# Substitutions in a minibinder against a DUF6985 domain-containing protein

Target, from a bacterial DUF6985 domain-containing protein: MTTIVVSYFDGAEVELDEEPDPDAPESAAALASFLALTEADRLLDTRHVFAFYKDYYEEAGKPEWLDAEMGVPQSPADIWDHVTPGPVTVKKGRKEDENWYVVMQAECGWDVERGLMMVWRNGATLTKVGGYNGHLTNVNAYADPALEAVVYKARNPEYTTRIAE

Starting minibinder, 74 residues: MSREERRRLREEYEYYIRRMSEQLRALERVYREIMASDDYDDDDKEEIEDTYEMEKKHYERQIRKYRRLLRELE

This is the structural model for those sequences.
């Protein structure tokens, strides 16, 4: 079992599922880019994860059990107190997608069954946040090319977030 | 930890394991139906297989986690 140290999550150690493909240097480059991300990068990504929480919370009817488990976040950045990083893998995009994606199966306090999937395109840009599914992009997950810039695809469109730019 | 708290956690972890096992079985049935169907070409089936393997791995990890947590309550 291989572990990596993730500066994005303050030096947390997580499992690396597979060694980078030695015949695909882009795989190792994506992992290296991800390992170079810092806490500051994570804090800039806060809005995506907080939107997932808010969308879930309101869809569930603002349940008292969740307030008892998590408390009420006093600011968006407090959401990170309820996220636990987890195993990482690096995957090539499908078909014509030439990007490589770093995928983390994290845990979150609100959606225990689906967990928190986080995907960084080429290891550098957070491009997908949500409950875990088997897709590397929102375009593929929803079969909708209009979602290329969407990071969290919310049930309530007010909470949908996008890559800045 | 009180006896009541331990009982509540046990019921919670057993619930998650049951739910996730049901989801994994449903996923496997749909996957097998798709792979047996002539309605999908080879490129589509390859993509569906990749998706299936990632979702299966997720559920298997979660089930292992909650089984470990149950053992720790003993």
């Amino acid at each position: 079992m291989t572990t990596i140290v993730v500066s994005y999550f303050d030096g947390a150690e997580v499992e690396l599922d597979e060694e980078p493909d030695p015949d695909a240097p882009e795989s190792a480059a994506a992992l290296a880019s991800f390992l170079a991300l810092t806490e500051a990068d994570r804090l800039l990504d806060t809005r995506h994860v907080f939107a997932f929480y808010k969308d879930y919370y309101e869809e569930a009817g603002k349940p008292e059990w969740l307030d008892a488990e998590m408390g009420v976040p006093q600011s968006p950045a407090d959401i990170w107190d309820h996220v636990t990083p987890g195993p990482v893998t690096v995957k090539k995009g499908r078909k014509e997608d030439e990007n490589w994606y770093v995928v983390m199966q994290a845990e979150c306090g609100w959606d225990v069954e689906r967990g928190l999937m986080m995907v960084w395109r080429n290891g550098a840009t957070l491009t997908k946040v949500g409950g875990y599914n088997g897709h590397l992009t929102n375009v593929n997950a929803y079969a909708d090319p209009a979602l290329e810039a969407v990071v969290y695809k919310a049930r309530n469109p007010e909470y949908t977030t996008r890559i800045a730019e | 930890m009180s006896r009541e708290e331990r009982r509540r956690l046990r019921e919670e972890y057993e619930y998650y394991i049951r739910r996730m096992s049901e989801q994994l079985r449903a996923l496997e049935r749909v996957y097998r139906e798709i792979m047996a169907s002539d309605d999908y070409d080879d490129d589509d089936k390859e993509e569906i297989e990749d998706t299936y393997e990632m979702e299966k791995k997720h559920y298997e990890r979660q089930i292992r986690k909650y089984r470990r947590l149950l053992r720790e309550l003993e």

The site on the target combines strand residues, including K91, Q105 and E107, with loops carrying D17, P87, R94, K95, V112 to G115 and Y132 to L136. Binder helix 2 supplies most of the contacts, while helix 1 meets target V112 and E113. All structures and outcomes here are model predictions, not experimental measurements.

Each candidate is compared with the parent sequence, the best design up to that point. Substitutions are always in the binder.

## Binder position 61, beside target P87 and Q105

Introduce R61F and predicted binding improves. The arginine lies against target P87 and Q105, hydrogen-bonds to Q105 and forms a salt bridge with target D17. Phenylalanine gives up the polar links and keeps the packing, while binder E55 gains a salt bridge to target R114. A rigid ring may suit the proline and the flat glutamine amide better than a flexible, charged chain does. R61F enters the parent sequence.

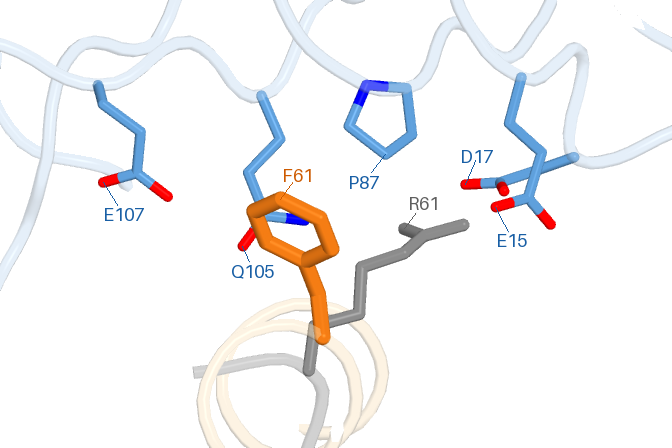
R61F near target D17, P87, Q105 and E107, with the old side chain in gray, the new one in orange and target residues in blue. The close-ups each come from a single predicted structure, whose polar contacts are dashed; some don't hold up in repeat predictions, and the text doesn't count them.

F61L in the binder is expected to lower affinity for the target. Leucine still reaches target P87 but loses Q105, and binder E55 and Y59 lose their links to target R114. Hydrophobic character alone seems insufficient here, and F61 stays.

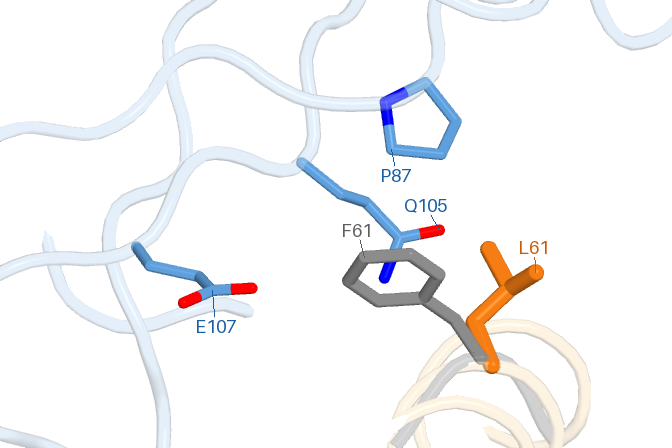
F61L with target P87, Q105 and E107.

## Helix 2 along the target loops

Flagging E55A + H58Q: predicted to bind far more loosely than the parent sequence. In the parent, E55 pairs with target R114 and hydrogen-bonds to the backbone of target G134. H58 rests on target R114 and Y132 and bonds to the backbone of target E113. The candidate cannot be placed reliably, so its contacts are unknown. Removing a carboxylate and a ring together plausibly unseats the middle of the helix, and the pair is dropped.

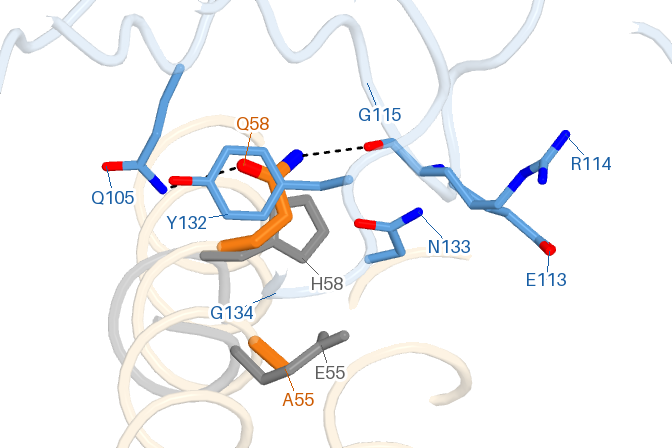
E55A + H58Q among target E113, R114, Y132, N133 and G134.

The computed effect of M20F + E47Y + Q62R on binding is about neutral. F20 makes fuller contact with target E113 than methionine does. Y47 trades a salt bridge to target R94 for packing and a hydrogen bond with target H135. R62 bonds to the backbone of target V112 and E113, where glutamine hardly engages. Those gains may be offset as binder E55 loses target R114 and H58 loses its backbone hydrogen bond. The parent sequence is unchanged.

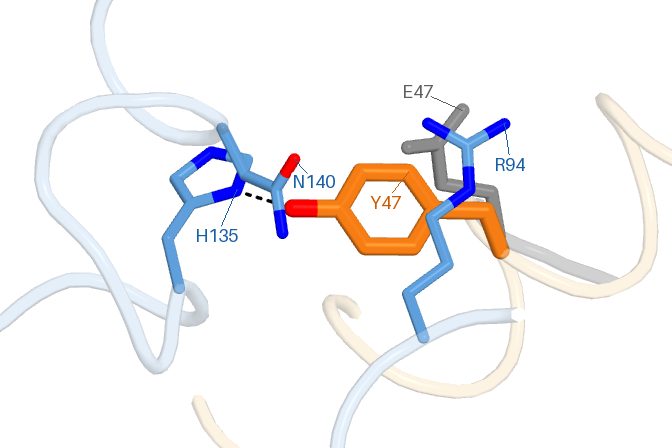
E47Y with target R94, H135 and N140.

Carrying E47Y + T51K + Y59I, the binder forms a modelled interaction far weaker than that of the parent sequence. Y47 makes the same contacts as in the previous candidate, which casts suspicion on the other substitutions without isolating either. K51 stays against target G134 and H135 but loses threonine's hydrogen bond to target R94, and brings a positive charge near that arginine. I59 cannot replace tyrosine's hydrogen bond to target R114. None is kept.

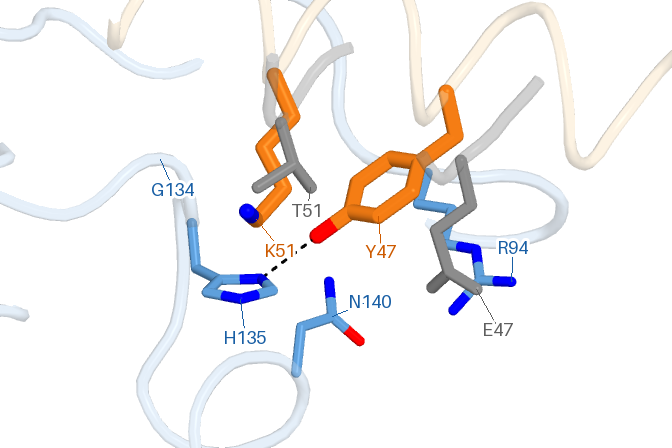
E47Y + T51K beside target R94, G134 and H135.

## The surface around target Q105 and E107

Substitution F61T, set against the parent sequence, underperforms in predicted binding. Threonine touches target Q105 but no longer P87. Its short, branched side chain probably cannot span the surface that the ring covers, so F61 remains.

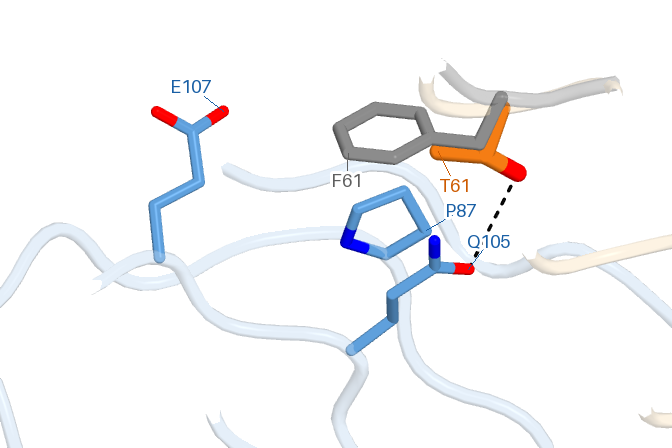
F61T beside target P87, Q105 and E107.

Introduce F61N and the result is a decline in computed binding. Asparagine hydrogen-bonds to target D17 and Q105 but leaves target P87. Exposed polar groups already bond well with water, so the new bonds may earn too little to repay the lost packing. The candidate is set aside.

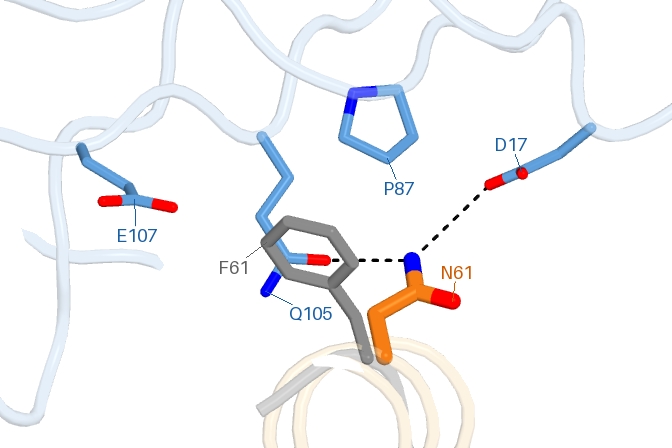
F61N with target D17, P87, Q105 and E107.

F61M is expected to reduce affinity. Methionine meets both target P87 and Q105, as phenylalanine does, so those contacts alone do not explain the drop. Taken together, the variants at this position suggest that a flat, rigid ring matters. The parent sequence keeps F61.

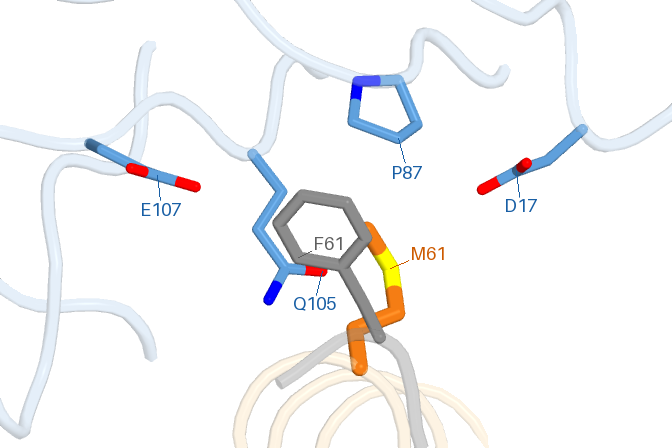
F61M near target D17, P87, Q105 and E107.

Flagging K65H: predicted to be much looser than the parent sequence. Histidine still lies against target E107, but lysine's salt bridge to it disappears. Histidine is shorter and mostly uncharged at neutral pH, so the lost charge pair is the likely cause. K65 is retained.

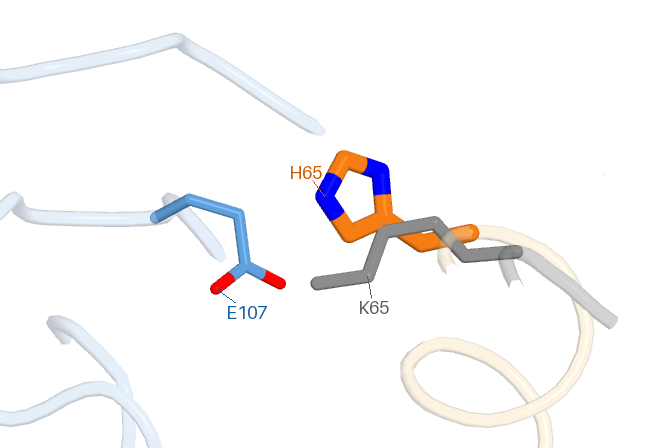
K65H with target E107.

## Helix 2 opposite target K91 to K95 and Y132 to L136

The predicted effect of D50Y + E55Y on binding is strongly detrimental. D50 only grazes the target, whereas Y50 lies against target K91, R94 and L136 and bonds to the backbone of target K92. Y55 remains on target N133 and G134 but loses glutamate's backbone hydrogen bond and its salt bridge to target R114. Binder H58 also loses its bond to target E113. Added bulk apparently does not make up for these polar links, though either tyrosine could be responsible. Neither is kept.

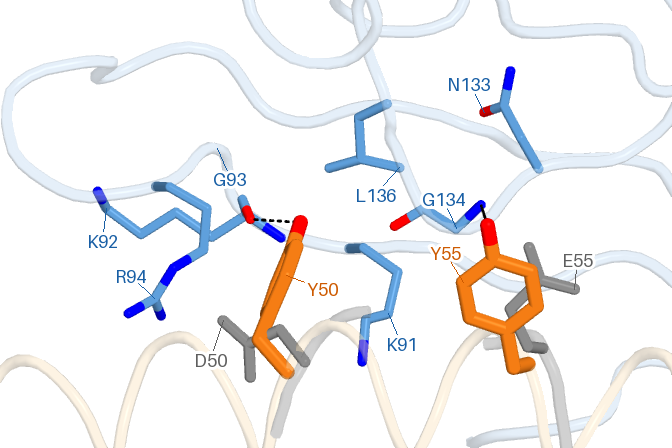
D50Y + E55Y among target K91, K92, R94, N133, G134 and L136.

Carrying M54H + Q62W, the binder is predicted to interact far more weakly than the parent sequence. M54 ordinarily nestles against target K91, G134 and L136, while Q62 only brushes target E107 and V112. No dependable bound arrangement emerges for the candidate. A polar ring may fit poorly at position 54, or tryptophan may crowd position 62. Both are discarded.

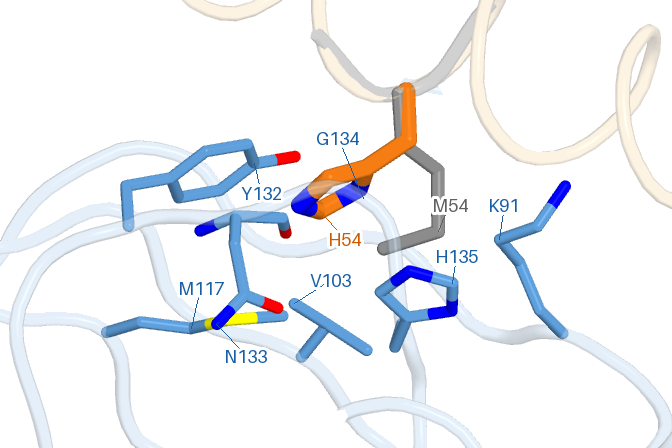
M54H laid onto the parent's pose, with target K91, V103, M117, Y132 and G134.

Substitution D43S roughly matches the parent sequence in modelled binding. Aspartate and serine alike make only glancing contact with target K95, suggesting that this edge position contributes little. D43 stays.

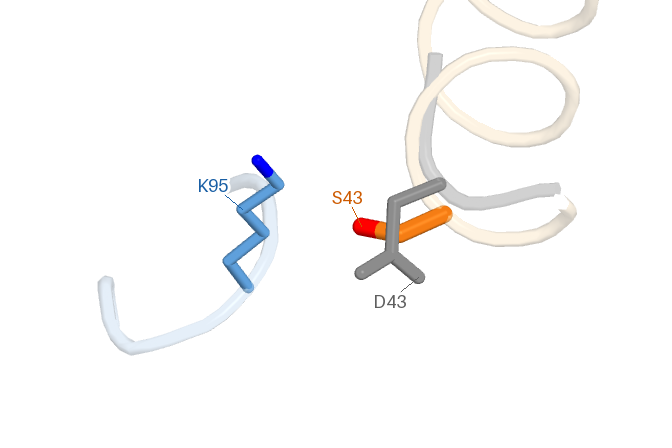
D43S with target K95.

Introduce T51V + H58W and predicted binding strengthens. Valine, similar in shape to threonine, keeps the packing on target G134 and H135 without the hydrogen bond to target R94. Tryptophan preserves histidine's contacts with target R114 and Y132 and its bond to the backbone of target E113, and extends to target Q105 and G115. A larger ring that still offers an NH donor is an attractive explanation, but its share cannot be separated from valine's. Both join the parent sequence.

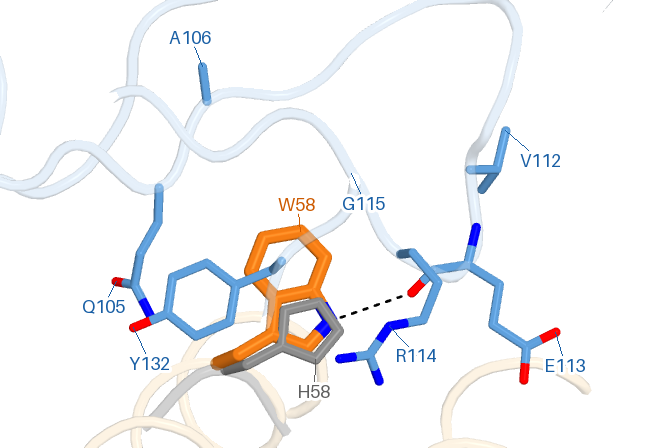
H58W among target Q105, E113, R114, G115 and Y132.

## Both helices, from target E107 and E113 to Y132

Y16W + M54V + Q62K is expected to raise affinity for the target. W16 covers target E113 as well as V112, which tyrosine already touches. V54 withdraws from target K91 and V103 and settles against target Y132 and G134, keeping its backbone hydrogen bond to Y132. K62 turns a marginal contact into a salt bridge with target E107 and a bond to the backbone of target V112. Any of these may contribute, and all three are carried forward.

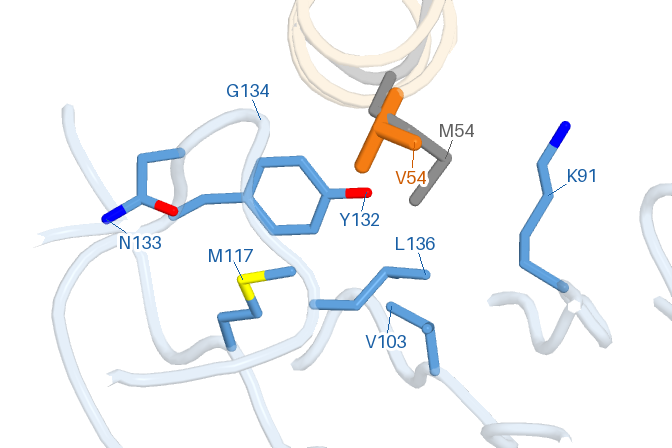
M54V with target K91, V103, Y132, G134 and L136.

Flagging K65L: computed to bind far more loosely than the parent sequence. Leucine cannot reproduce lysine's salt bridge to target E107, and the candidate's placement is too uncertain to give contacts. As with K65H, the result points to a need for positive charge here, even with binder K62 also paired to that glutamate in the parent. K65 stays.

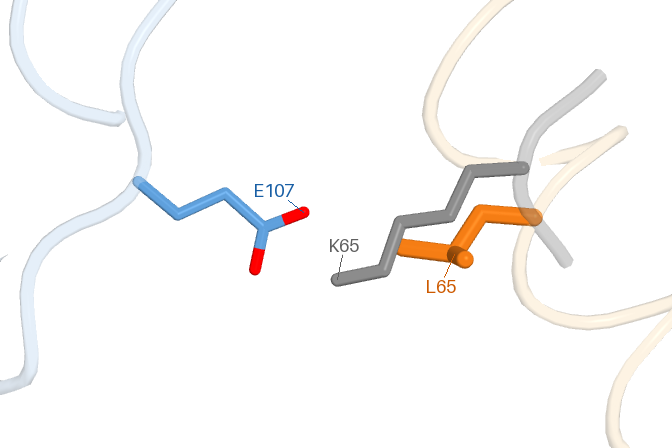
K65L with target E107.

The modelled effect of M20F + D42R + V54M on binding is roughly neutral. F20 rests on target E113 as methionine does, and position 42 makes no lasting contact with either side chain. M54 regains target K91 and V103 while giving up Y132. Methionine and valine both appear acceptable there, although opposing effects could be cancelling. The set is not adopted.

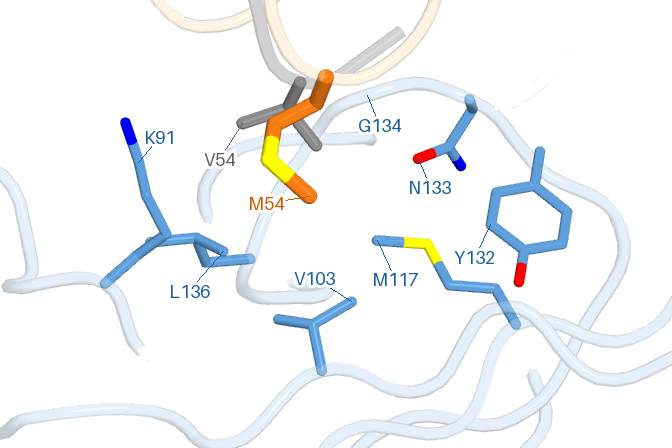
V54M near target K91, V103, Y132, G134 and L136.

Carrying R19N, the binder forms a predicted interaction about as strong as that of the parent sequence. Arginine's packing and salt bridge with target E113 shrink to a faint touch, while binder Q23 picks up a hydrogen bond to the same glutamate. That bond may compensate, or the salt bridge may be worth little. R19 remains.

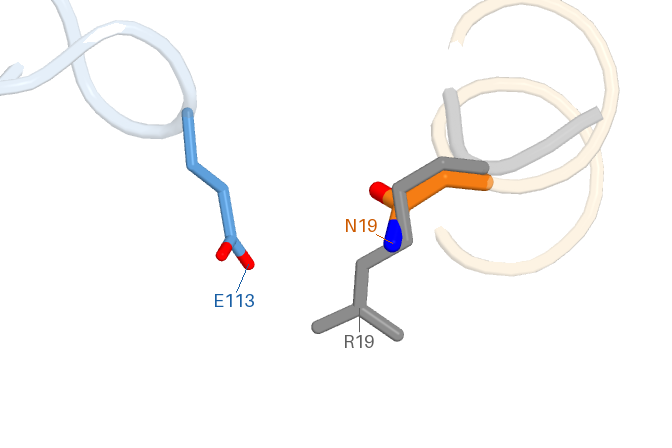
R19N with target E113.

## The interface as a whole

The best design carries Y16W + T51V + M54V + H58W + R61F + Q62K. It is predicted to bind far better than the starting design, and its interface is modelled with confidence.

Final sequence: MSREERRRLREEYEYWIRRMSEQLRALERVYREIMASDDYDDDDKEEIEDVYEVEKKWYEFKIRKYRRLLRELE

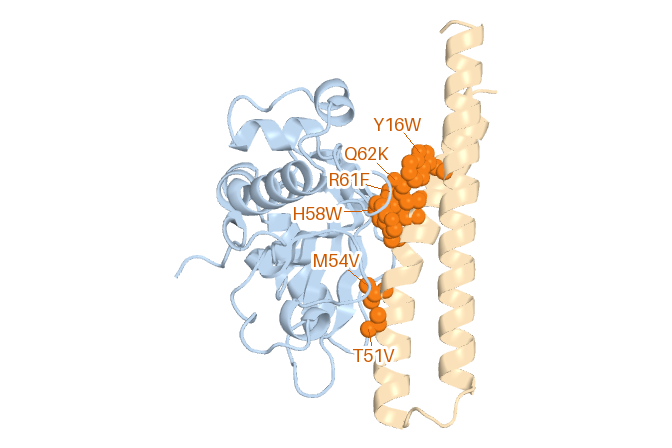
The final complex, with the target in pale blue, the binder in pale orange and side chains that differ from the start as orange spheres.

The predictions favor an aromatic center on binder helix 2, flanked by complementary charges. The clearest evidence comes from single substitutions. Position 61 prefers phenylalanine over target P87 and Q105, ahead of arginine, leucine, threonine, asparagine and methionine. Position 65 strongly prefers lysine, paired with target E107, to histidine or leucine.

Combined substitutions support tryptophan at binder position 58, against target Y132 and bonded to the backbone of target E113. They also support a compact valine at binder position 51, valine or methionine at 54, lysine at 62 and tryptophan at 16. Binder positions 19 and 43 tolerate the changes tried, and 20 and 42 appear to as well.

The predictions disfavor removing the ring at 61 or the charge at 65. With less certainty, they argue against replacing binder E55 and against lysine at 51, histidine at 54 or glutamine at 58, each seen only alongside other changes. Extra contacts are a poor guide on their own: on this target, several candidates gain packing or hydrogen bonds and still have equal or weaker predicted binding.